Biochemist: How does a small protein grip a helical surface that is oily in one part and crowded with charges, mostly acidic, in another? That is the problem at this site on a putative phosphate transport regulator from Desulfurococcus.

The target is: MSLPRGRYFESMFSSIREHARTVEIGVSKLSELVSSIQGGVETVSRLYGELNRVEEHGDELKRSIMEELKATYLHPDDRENLLRFVLSLDDALGYAKSAGKRILIAVESGIVIDEKIQALMKEMTEKSLTASRKIIELFESMSRDPARALSISHEVEELEEKIDELRLEAIAMIYSACSREVKPECLVLPQIVDDIEGISDVFEDIADIYRLFAVSR

The starting minibinder is: MSEAYKFMIRVFNEQMEKYREAKRRLASGSGGSLEENEAAVEQALAQVQWLLFMTAKEAQHALKKSKKGGDTSDYFTMMSLVNKYAEEISQ

Structure prediction before any mutation:
């Protein structure tokens, strides 16, 4: 039998939803940064600075939520699930920041990012942005409309599958080009593409956590 | 197995053959100066080493996806090739 939910549990969810909105902003900034790769180092550097500040805010939210979790009376299962949500959201911002930083390093170093690879990365970040909005909707729906929350969790999974297909397409292009001649982009591009996919992987993990949470009630 | 993984395996096998050819030319002294043949082996080795890294990374990605109810055969196929070629180039 699960413990009754109290107002502290709902207060924690408000904080987690704010964290998720911060993640959506970070993914939006990454999408803008990817779209601006050809605009030069000043533009990419400015957008990375914005993304970095969003990640710093998310880190502050994570720490605040973790302190609140330590002080709040919660069923152990609820505390564990809330912690996993918070750590996963932080990981998503970390991947977004890492992708943005690697793009900045590439542009600063004069590495040319092929337009076809950029287009795949852009599509991946646009779908990741959609998925981040679905995560916000999932957190909004969990208590009030479990059937909708479950449906949203499956939509997130479907988005992750499509993003993974785009990732593999980009990896195959890099494989083809770099197998003939290893250049500096061969070391950085796979990492950028994998960082972007890491964002949606984390969103899928959150969807998995929700489904386990729903079953245990 | 995805068409992308099949393509990656074909590219890896092709580059491994180019590495073997470069090694044979160096050993026989054919095809160019000693310096040119040594450089060709170094270049081919760098390409194969990059492909080892990338193919192992893709094998781990395939394994991760297989744990969500999929087939692990892609992981084993790719890692078998990685291990075989890693041993060969270490000689």
């Amino acid at each position: 039998m699960s413990l009754p939910r109290g107002r502290y549990f709902e207060s924690m969810f408000s904080s987690i939803r704010e964290h998720a909105r911060t993640v959506e902003i970070g993914v939006s900034k990454l999408s803008e940064l990817v779209s601006s790769i050809q605009g030069g180092v000043e533009t990419v550097s400015r957008l990375y600075g914005e993304l970095n500040r969003v990640e710093e805010h998310g880190d502050e939210l994570k720490r605040s939520i973790m302190e609140e979790l330590k002080a709040t009376y919660l069923h152990p299962d609820d505390r564990e699930n809330l912690l996993r949500f918070v750590l996963s959201l932080d990981d998503a911002l970390g991947y977004a920041k890492s992708a943005g930083k690697r793009i900045l390093i590439a542009v600063e170093s004069g590495i040319v990012i092929d337009e076809k690879i950029q287009a795949l990365m852009k599509e991946m970040t646009e779908k990741s942005l959609t998925a981040s909005r679905k995560i916000i909707e999932l957190f909004e729906s969990m208590s009030r409309d479990p059937a909708r929350a479950l449906s949203i969790s499956h939509e997130v999974e479907e988005l992750e599958e499509k993003i993974d297909e785009l990732r593999l397409e980009a990896i195959a292009m890099i494989y083809s080009a770099c197998s003939r001649e290893v250049k500096p982009e061969c070391l950085v591009l796979p990492q950028i593409v994998d960082d972007i996919e890491g964002i949606s992987d984390v969103f899928e993990d959150i969807a998995d956590i929700y489904r386990l949470f729903a079953v245990s009630r | 197995m995805s068409e992308a993984y099949k393509f990656m395996i074909r590219v890896f096998n092709e580059q491994m053959e180019k590495y073997r050819e470069a090694k044979r030319r160096l050993a026989s002294g054919s095809g160019g100066s000693l310096e040119e043949n040594e450089a060709a082996v170094e270049q081919a080795l760098a390409q194969v080493q990059w492909l080892l890294f990338m193919t192992a990374k893709e094998a781990q990605h395939a394994l991760k996806k297989s744990k969500k109810g999929g087939d692990t055969s892609d992981y084993f196929t790719m890692m078998s090739l990685v291990n075989k070629y890693a041993e060969e180039i270490s000689q």

Structural biologist: It has to cover the nonpolar side chains while compensating the charges for any water they lose. Every structure and binding effect here is a computed estimate, untested by experiment. The edits are all in the binder, and each candidate is built from and compared with the best design so far, the incumbent.

Biochemist: Start with His61 to Asn, in helix 2. The histidine hydrogen-bonds to the target's Asp164 and rests against its Arg167.

Structural biologist: The candidate is a comparable predicted binder, so the incumbent stays. Asn61 only grazes target Arg167 and Asp194, but binder Lys68 gains a salt bridge to target Asp201, which may offset the loss.

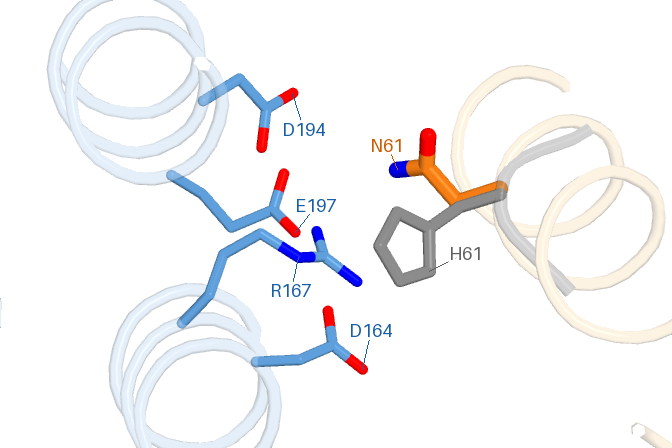
His61 to Asn near target Asp164, Arg167, Asp194 and Glu197, with the old side chain gray, the new one orange and target residues blue. The close-ups each come from a single predicted structure, whose polar contacts are dashed; the text follows the consensus of the predictions, so the two can differ.

Biochemist: What about Leu51 to Met? That leucine, also in helix 2, lies against target Tyr175 and Ser179.

Structural biologist: Predicted binding is about the same, and leucine stays. Methionine touches the same residues, so a flexible nonpolar chain of similar size seems an adequate substitute.

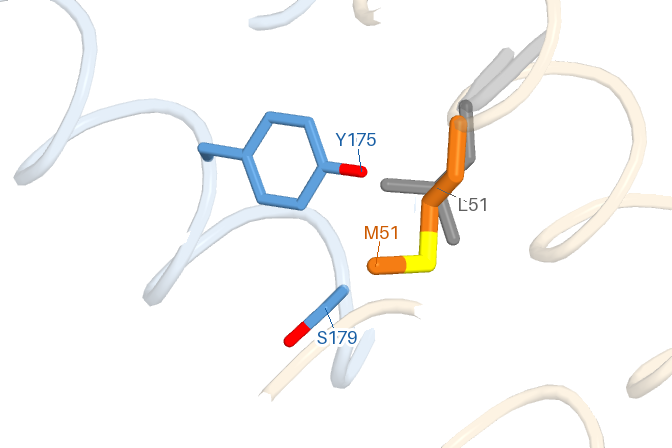
Leu51 to Met beside target Tyr175 and Ser179.

Biochemist: In helix 1, Val11 just brushes target Tyr175 and Ser179. What does Val11 to Ile do?

Structural biologist: It gives a better predicted binder, which becomes the incumbent. Ile11 settles against target Tyr175 and Ser176, its extra carbon probably filling a gap. Other shifts may contribute: binder Met8 trades contact with target Ile171 for a backbone hydrogen bond to Tyr175, and binder Lys65 gains a salt bridge to target Asp164.

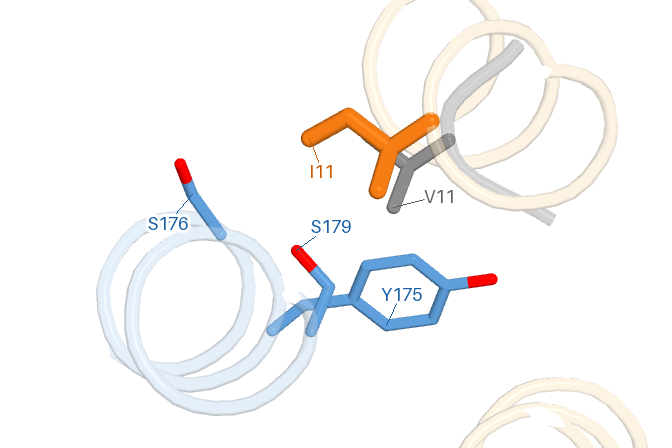
Val11 to Ile with target Tyr175, Ser176 and Ser179.

Biochemist: And Gln47 to Gly, in helix 2? The glutamine hydrogen-bonds to the target backbone at Arg180 and touches Val182 in the adjoining loop.

Structural biologist: That is neither a better nor a poorer predicted binder, and glutamine stays. Gly47 hardly reaches target Ser179 and Val182. Gains and losses nearby may balance: binder Phe7 picks up target Ala172, for example, while binder Ile11 loses target Ser176.

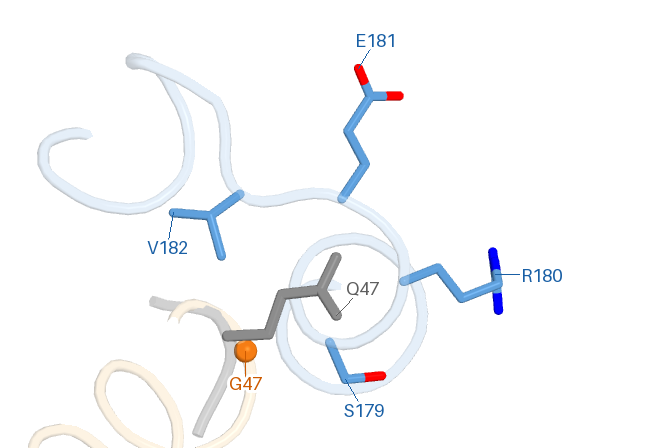
Gln47 to Gly near target Ser179, Arg180, Glu181 and Val182.

Biochemist: Gln15, in helix 1, leans on target Ser179. How does Gln15 to Arg fare?

Structural biologist: This candidate is a better predicted binder and takes over as incumbent. Arg15 keeps that contact and also lies against target Arg180. Both arginines are positive, so the likely benefit is the extra surface covered by a longer side chain.

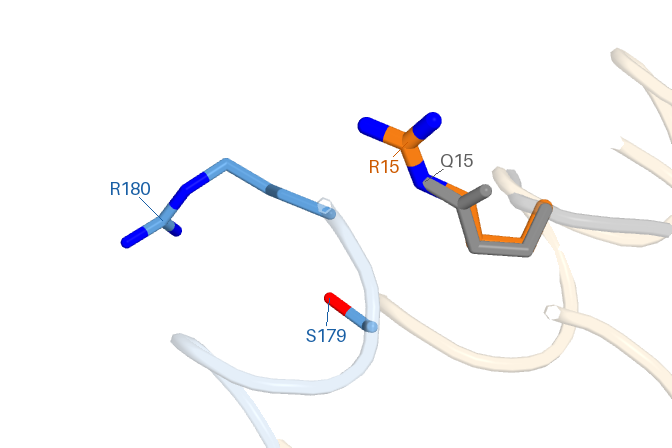
Gln15 to Arg beside target Ser179 and Arg180.

Biochemist: Back to the leucine against target Tyr175 and Ser179. What about Leu51 to Thr?

Structural biologist: The result is a far poorer predicted binder, so leucine remains. Threonine touches the same partners, and the contacts alone don't explain the drop. Since methionine is tolerated, I infer that this spot favors a sizable nonpolar side chain that suits a helix. Threonine is shorter, more polar and branched next to the backbone.

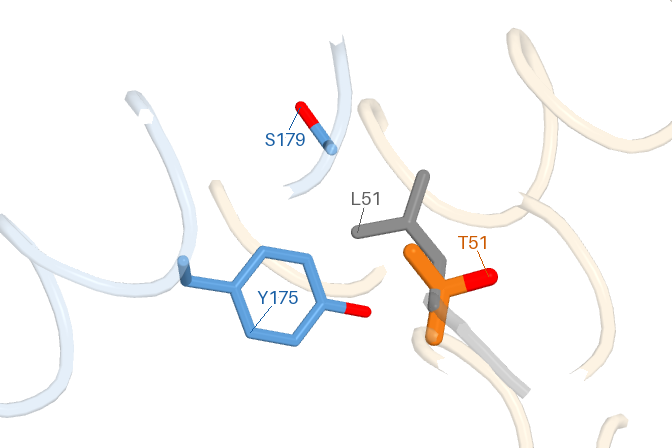
Leu51 to Thr beside target Tyr175 and Ser179.

Biochemist: Lys64 to Glu reverses a charge in helix 2, where the lysine forms a salt bridge with target Asp201.

Structural biologist: It makes a roughly equivalent predicted binder and isn't carried forward. Glu64 has no lasting contact with the target. The original pair may be exposed enough that water screens much of its attraction.

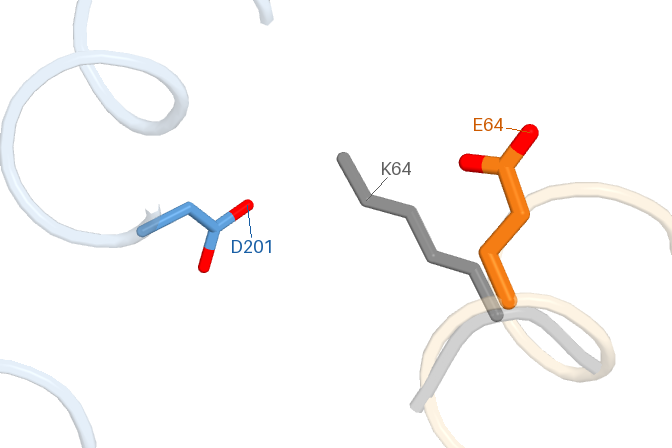
Lys64 to Glu near target Asp201.

Biochemist: Ala46, in helix 2, only skims Val182 in the target's loop. What happens with Ala46 to Ile?

Structural biologist: We get a better predicted binder and a new incumbent. Ile46 nestles against that valine, probably burying nonpolar surface that alanine cannot reach. The gain comes even though binder Lys68 loses a salt bridge to target Asp205.

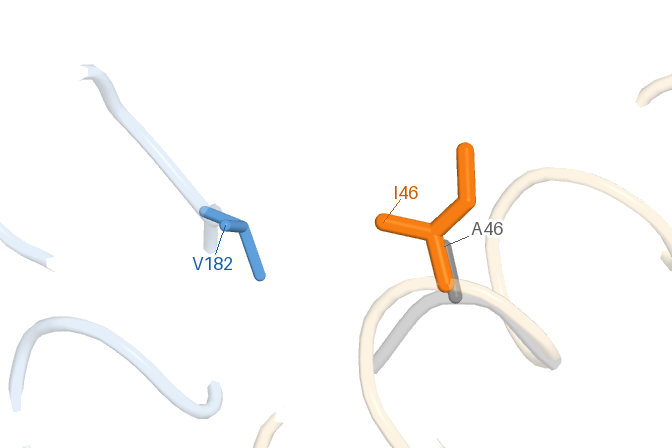
Ala46 to Ile beside target Val182.

Biochemist: Leu81 to Val is in helix 3, where the leucine has no persistent target contact.

Structural biologist: As a predicted binder it is level with the incumbent, which stays. Valine doesn't engage the target either, and the binder apparently accommodates the smaller side chain.

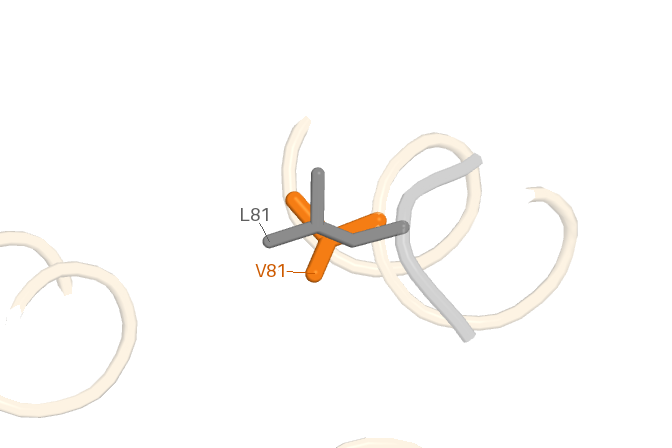
Leu81 to Val, with no target residue close enough to be drawn.

Biochemist: Trp50, in helix 2, touches target Ile174, Tyr175, Cys178, Val182 and Cys186, and hydrogen-bonds to the backbone of Cys186. What of Trp50 to Val?

Structural biologist: It is about as good a predicted binder, though the incumbent keeps tryptophan. Val50 retains only target Val182. However, binder Phe53 now meets target Leu187, and binder Met54 moves from target Pro190 to Ile174. The neighbors may compensate, so a residue with extensive contacts can still be replaceable.

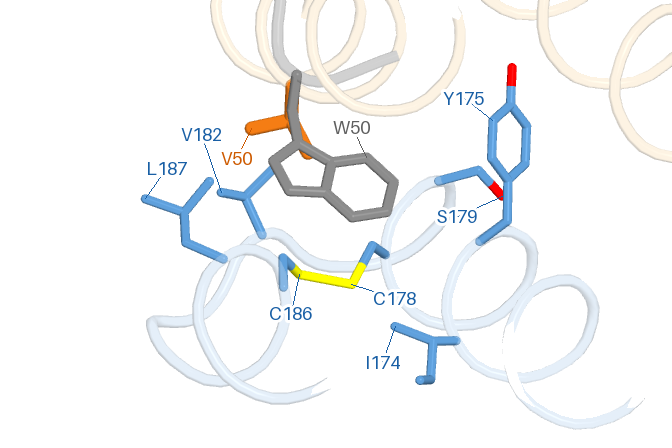
Trp50 to Val among target Ile174, Tyr175, Cys178, Val182, Cys186 and Leu187.

Biochemist: How about Phe12 to Leu, in helix 1? The ring makes only glancing contact with target Tyr175.

Structural biologist: That candidate is a poorer predicted binder and is set aside. Leucine brushes the tyrosine too, but binder Met8 loses its contact with target Ala172. Perhaps the larger ring helps hold helix 1 in position.

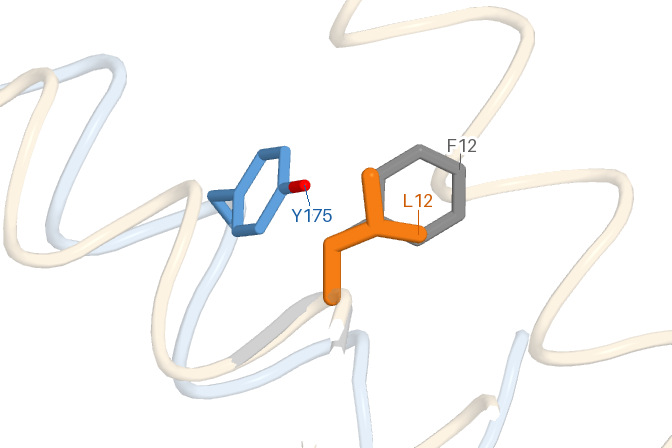
Phe12 to Leu near target Tyr175.

Biochemist: Lys65, in helix 2, forms salt bridges with target Glu160, Glu197 and Asp201. What follows from Lys65 to Gly?

Structural biologist: A much poorer predicted binder, so lysine stays. Gly65 makes no stable target contact. The links from binder His61 to target Asp164 and from binder Lys64 to target Asp201 go too, as does binder Met8's contact with target Ala172. The lysine probably anchors this stretch in the acidic cluster, and glycine may also loosen the helix.

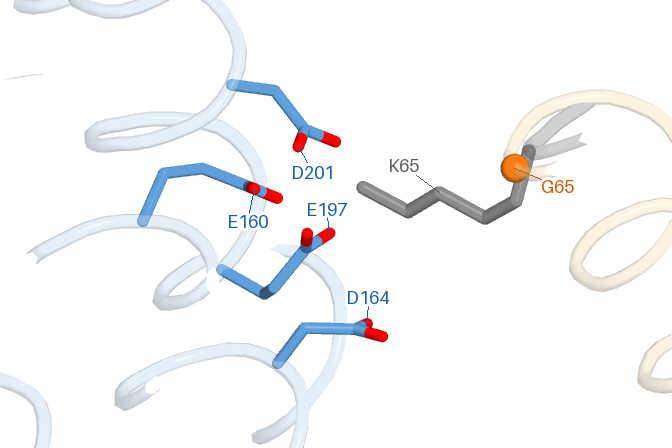
Lys65 to Gly with target Glu160, Asp164, Glu197 and Asp201.

Biochemist: Take Leu34 to Ser. That helix 2 leucine has no sustained contact with the target.

Structural biologist: The edit yields a poorer predicted binder and is dropped. Serine has no such contact either, and binder Arg15 even gains a hydrogen bond to the target backbone at Ser179, so the interface doesn't explain it. Leucine may support the binder's own fold.

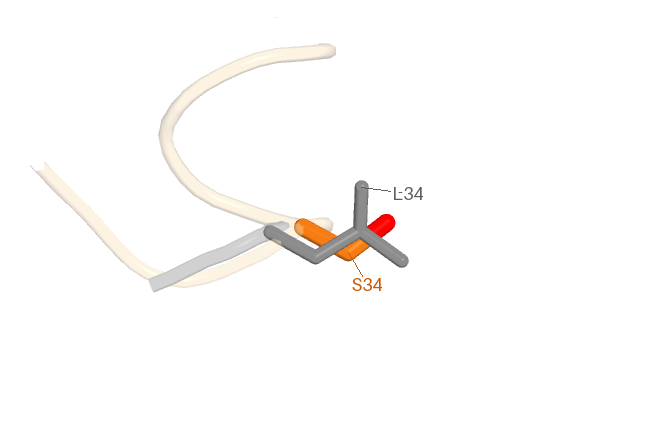
Leu34 to Ser, with no target residue near enough to show.

Biochemist: And Ile46 to Val, where the isoleucine sits against target Val182?

Structural biologist: They are similar predicted binders, and isoleucine stays. Val46 still meets the target's valine. Either branched side chain seems to provide the reach that alanine lacks.

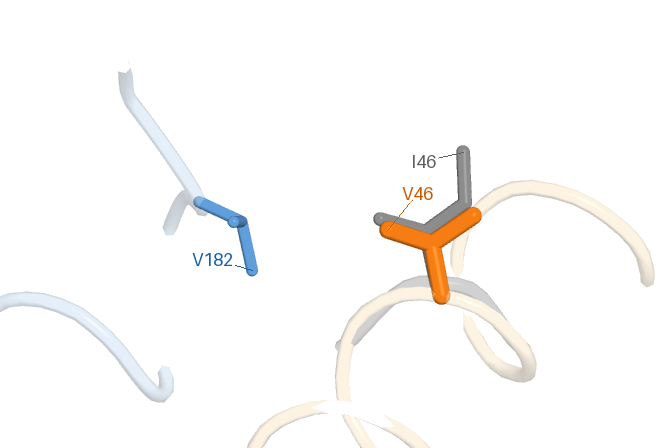
Ile46 to Val beside target Val182.

Biochemist: Glu58, in helix 2, pairs with target Arg167 and rests on target Ile171, but also sits near the target's negative Asp194. What does Glu58 to Ser do?

Structural biologist: It leaves a far poorer predicted binder, and glutamate is retained. Ser58 loses the salt bridge and scarcely reaches Ile171. Binder Lys65 and Lys68 gain bridges to target Asp164 and Asp205, respectively, without making up the loss. Glutamate's pairing and packing probably outweigh the nearby repulsion.

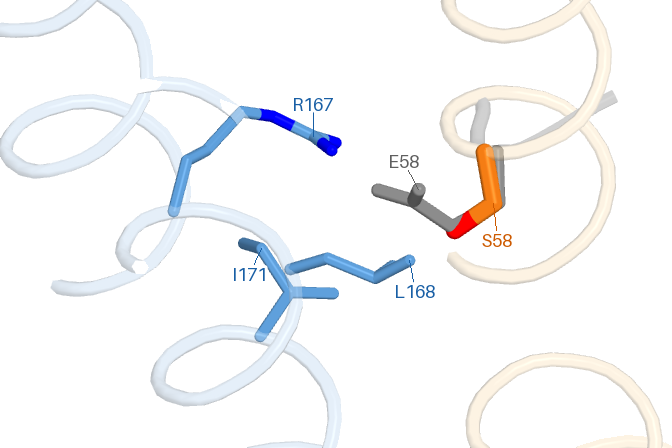
Glu58 to Ser with target Arg167, Leu168 and Ile171.

Biochemist: What about Arg15 to Ala, where the arginine lies along target Ser179 and Arg180?

Structural biologist: Against the incumbent, it is a much poorer predicted binder, so arginine stays. Ala15 keeps no consistent hold on the target, and contacts shift around binder Phe7, Met8 and Met54. Reach would account for the whole series: alanine falls short, glutamine gets to the serine, and arginine extends to the target's arginine.

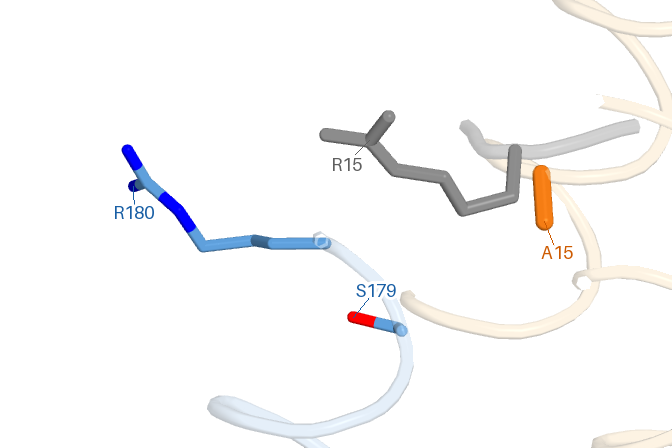
Arg15 to Ala near target Ser179 and Arg180.

Biochemist: Which design comes out best overall?

Structural biologist: The one carrying Val11 to Ile, Gln15 to Arg and Ala46 to Ile. It is a far better predicted binder than the start, with a confidently modeled interface.

Its sequence is: MSEAYKFMIRIFNERMEKYREAKRRLASGSGGSLEENEAAVEQALIQVQWLLFMTAKEAQHALKKSKKGGDTSDYFTMMSLVNKYAEEISQ

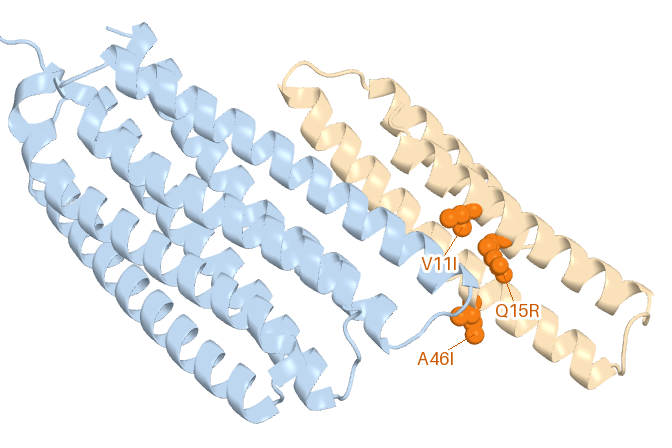
The whole final complex, with the target pale blue, the binder pale orange and the side chains that differ from the start as orange spheres.

Biochemist: So what does this target want from a binder?

Structural biologist: The predictions favor nonpolar coverage around target Tyr175, with isoleucine at binder position 11 and leucine or methionine at 51. Binder Met8, Met54 and Thr55 also contact that tyrosine, though no edit tests them. Toward the target's loop, the models favor a long arginine at binder position 15 and isoleucine or valine at 46. In the charged region they favor complementary charges: binder Glu58 against target Arg167, and binder Lys65 among target Glu160, Glu197 and Asp201.

They argue against cutting back the binder's side chains at 15, 58 or 65, or putting threonine at 51. They also favor keeping binder Phe12 and Leu34, despite little or no target contact. Binder positions 47, 50, 61, 64 and 81 each tolerate the replacement tried, but those edits are modeled singly and might not be tolerated together.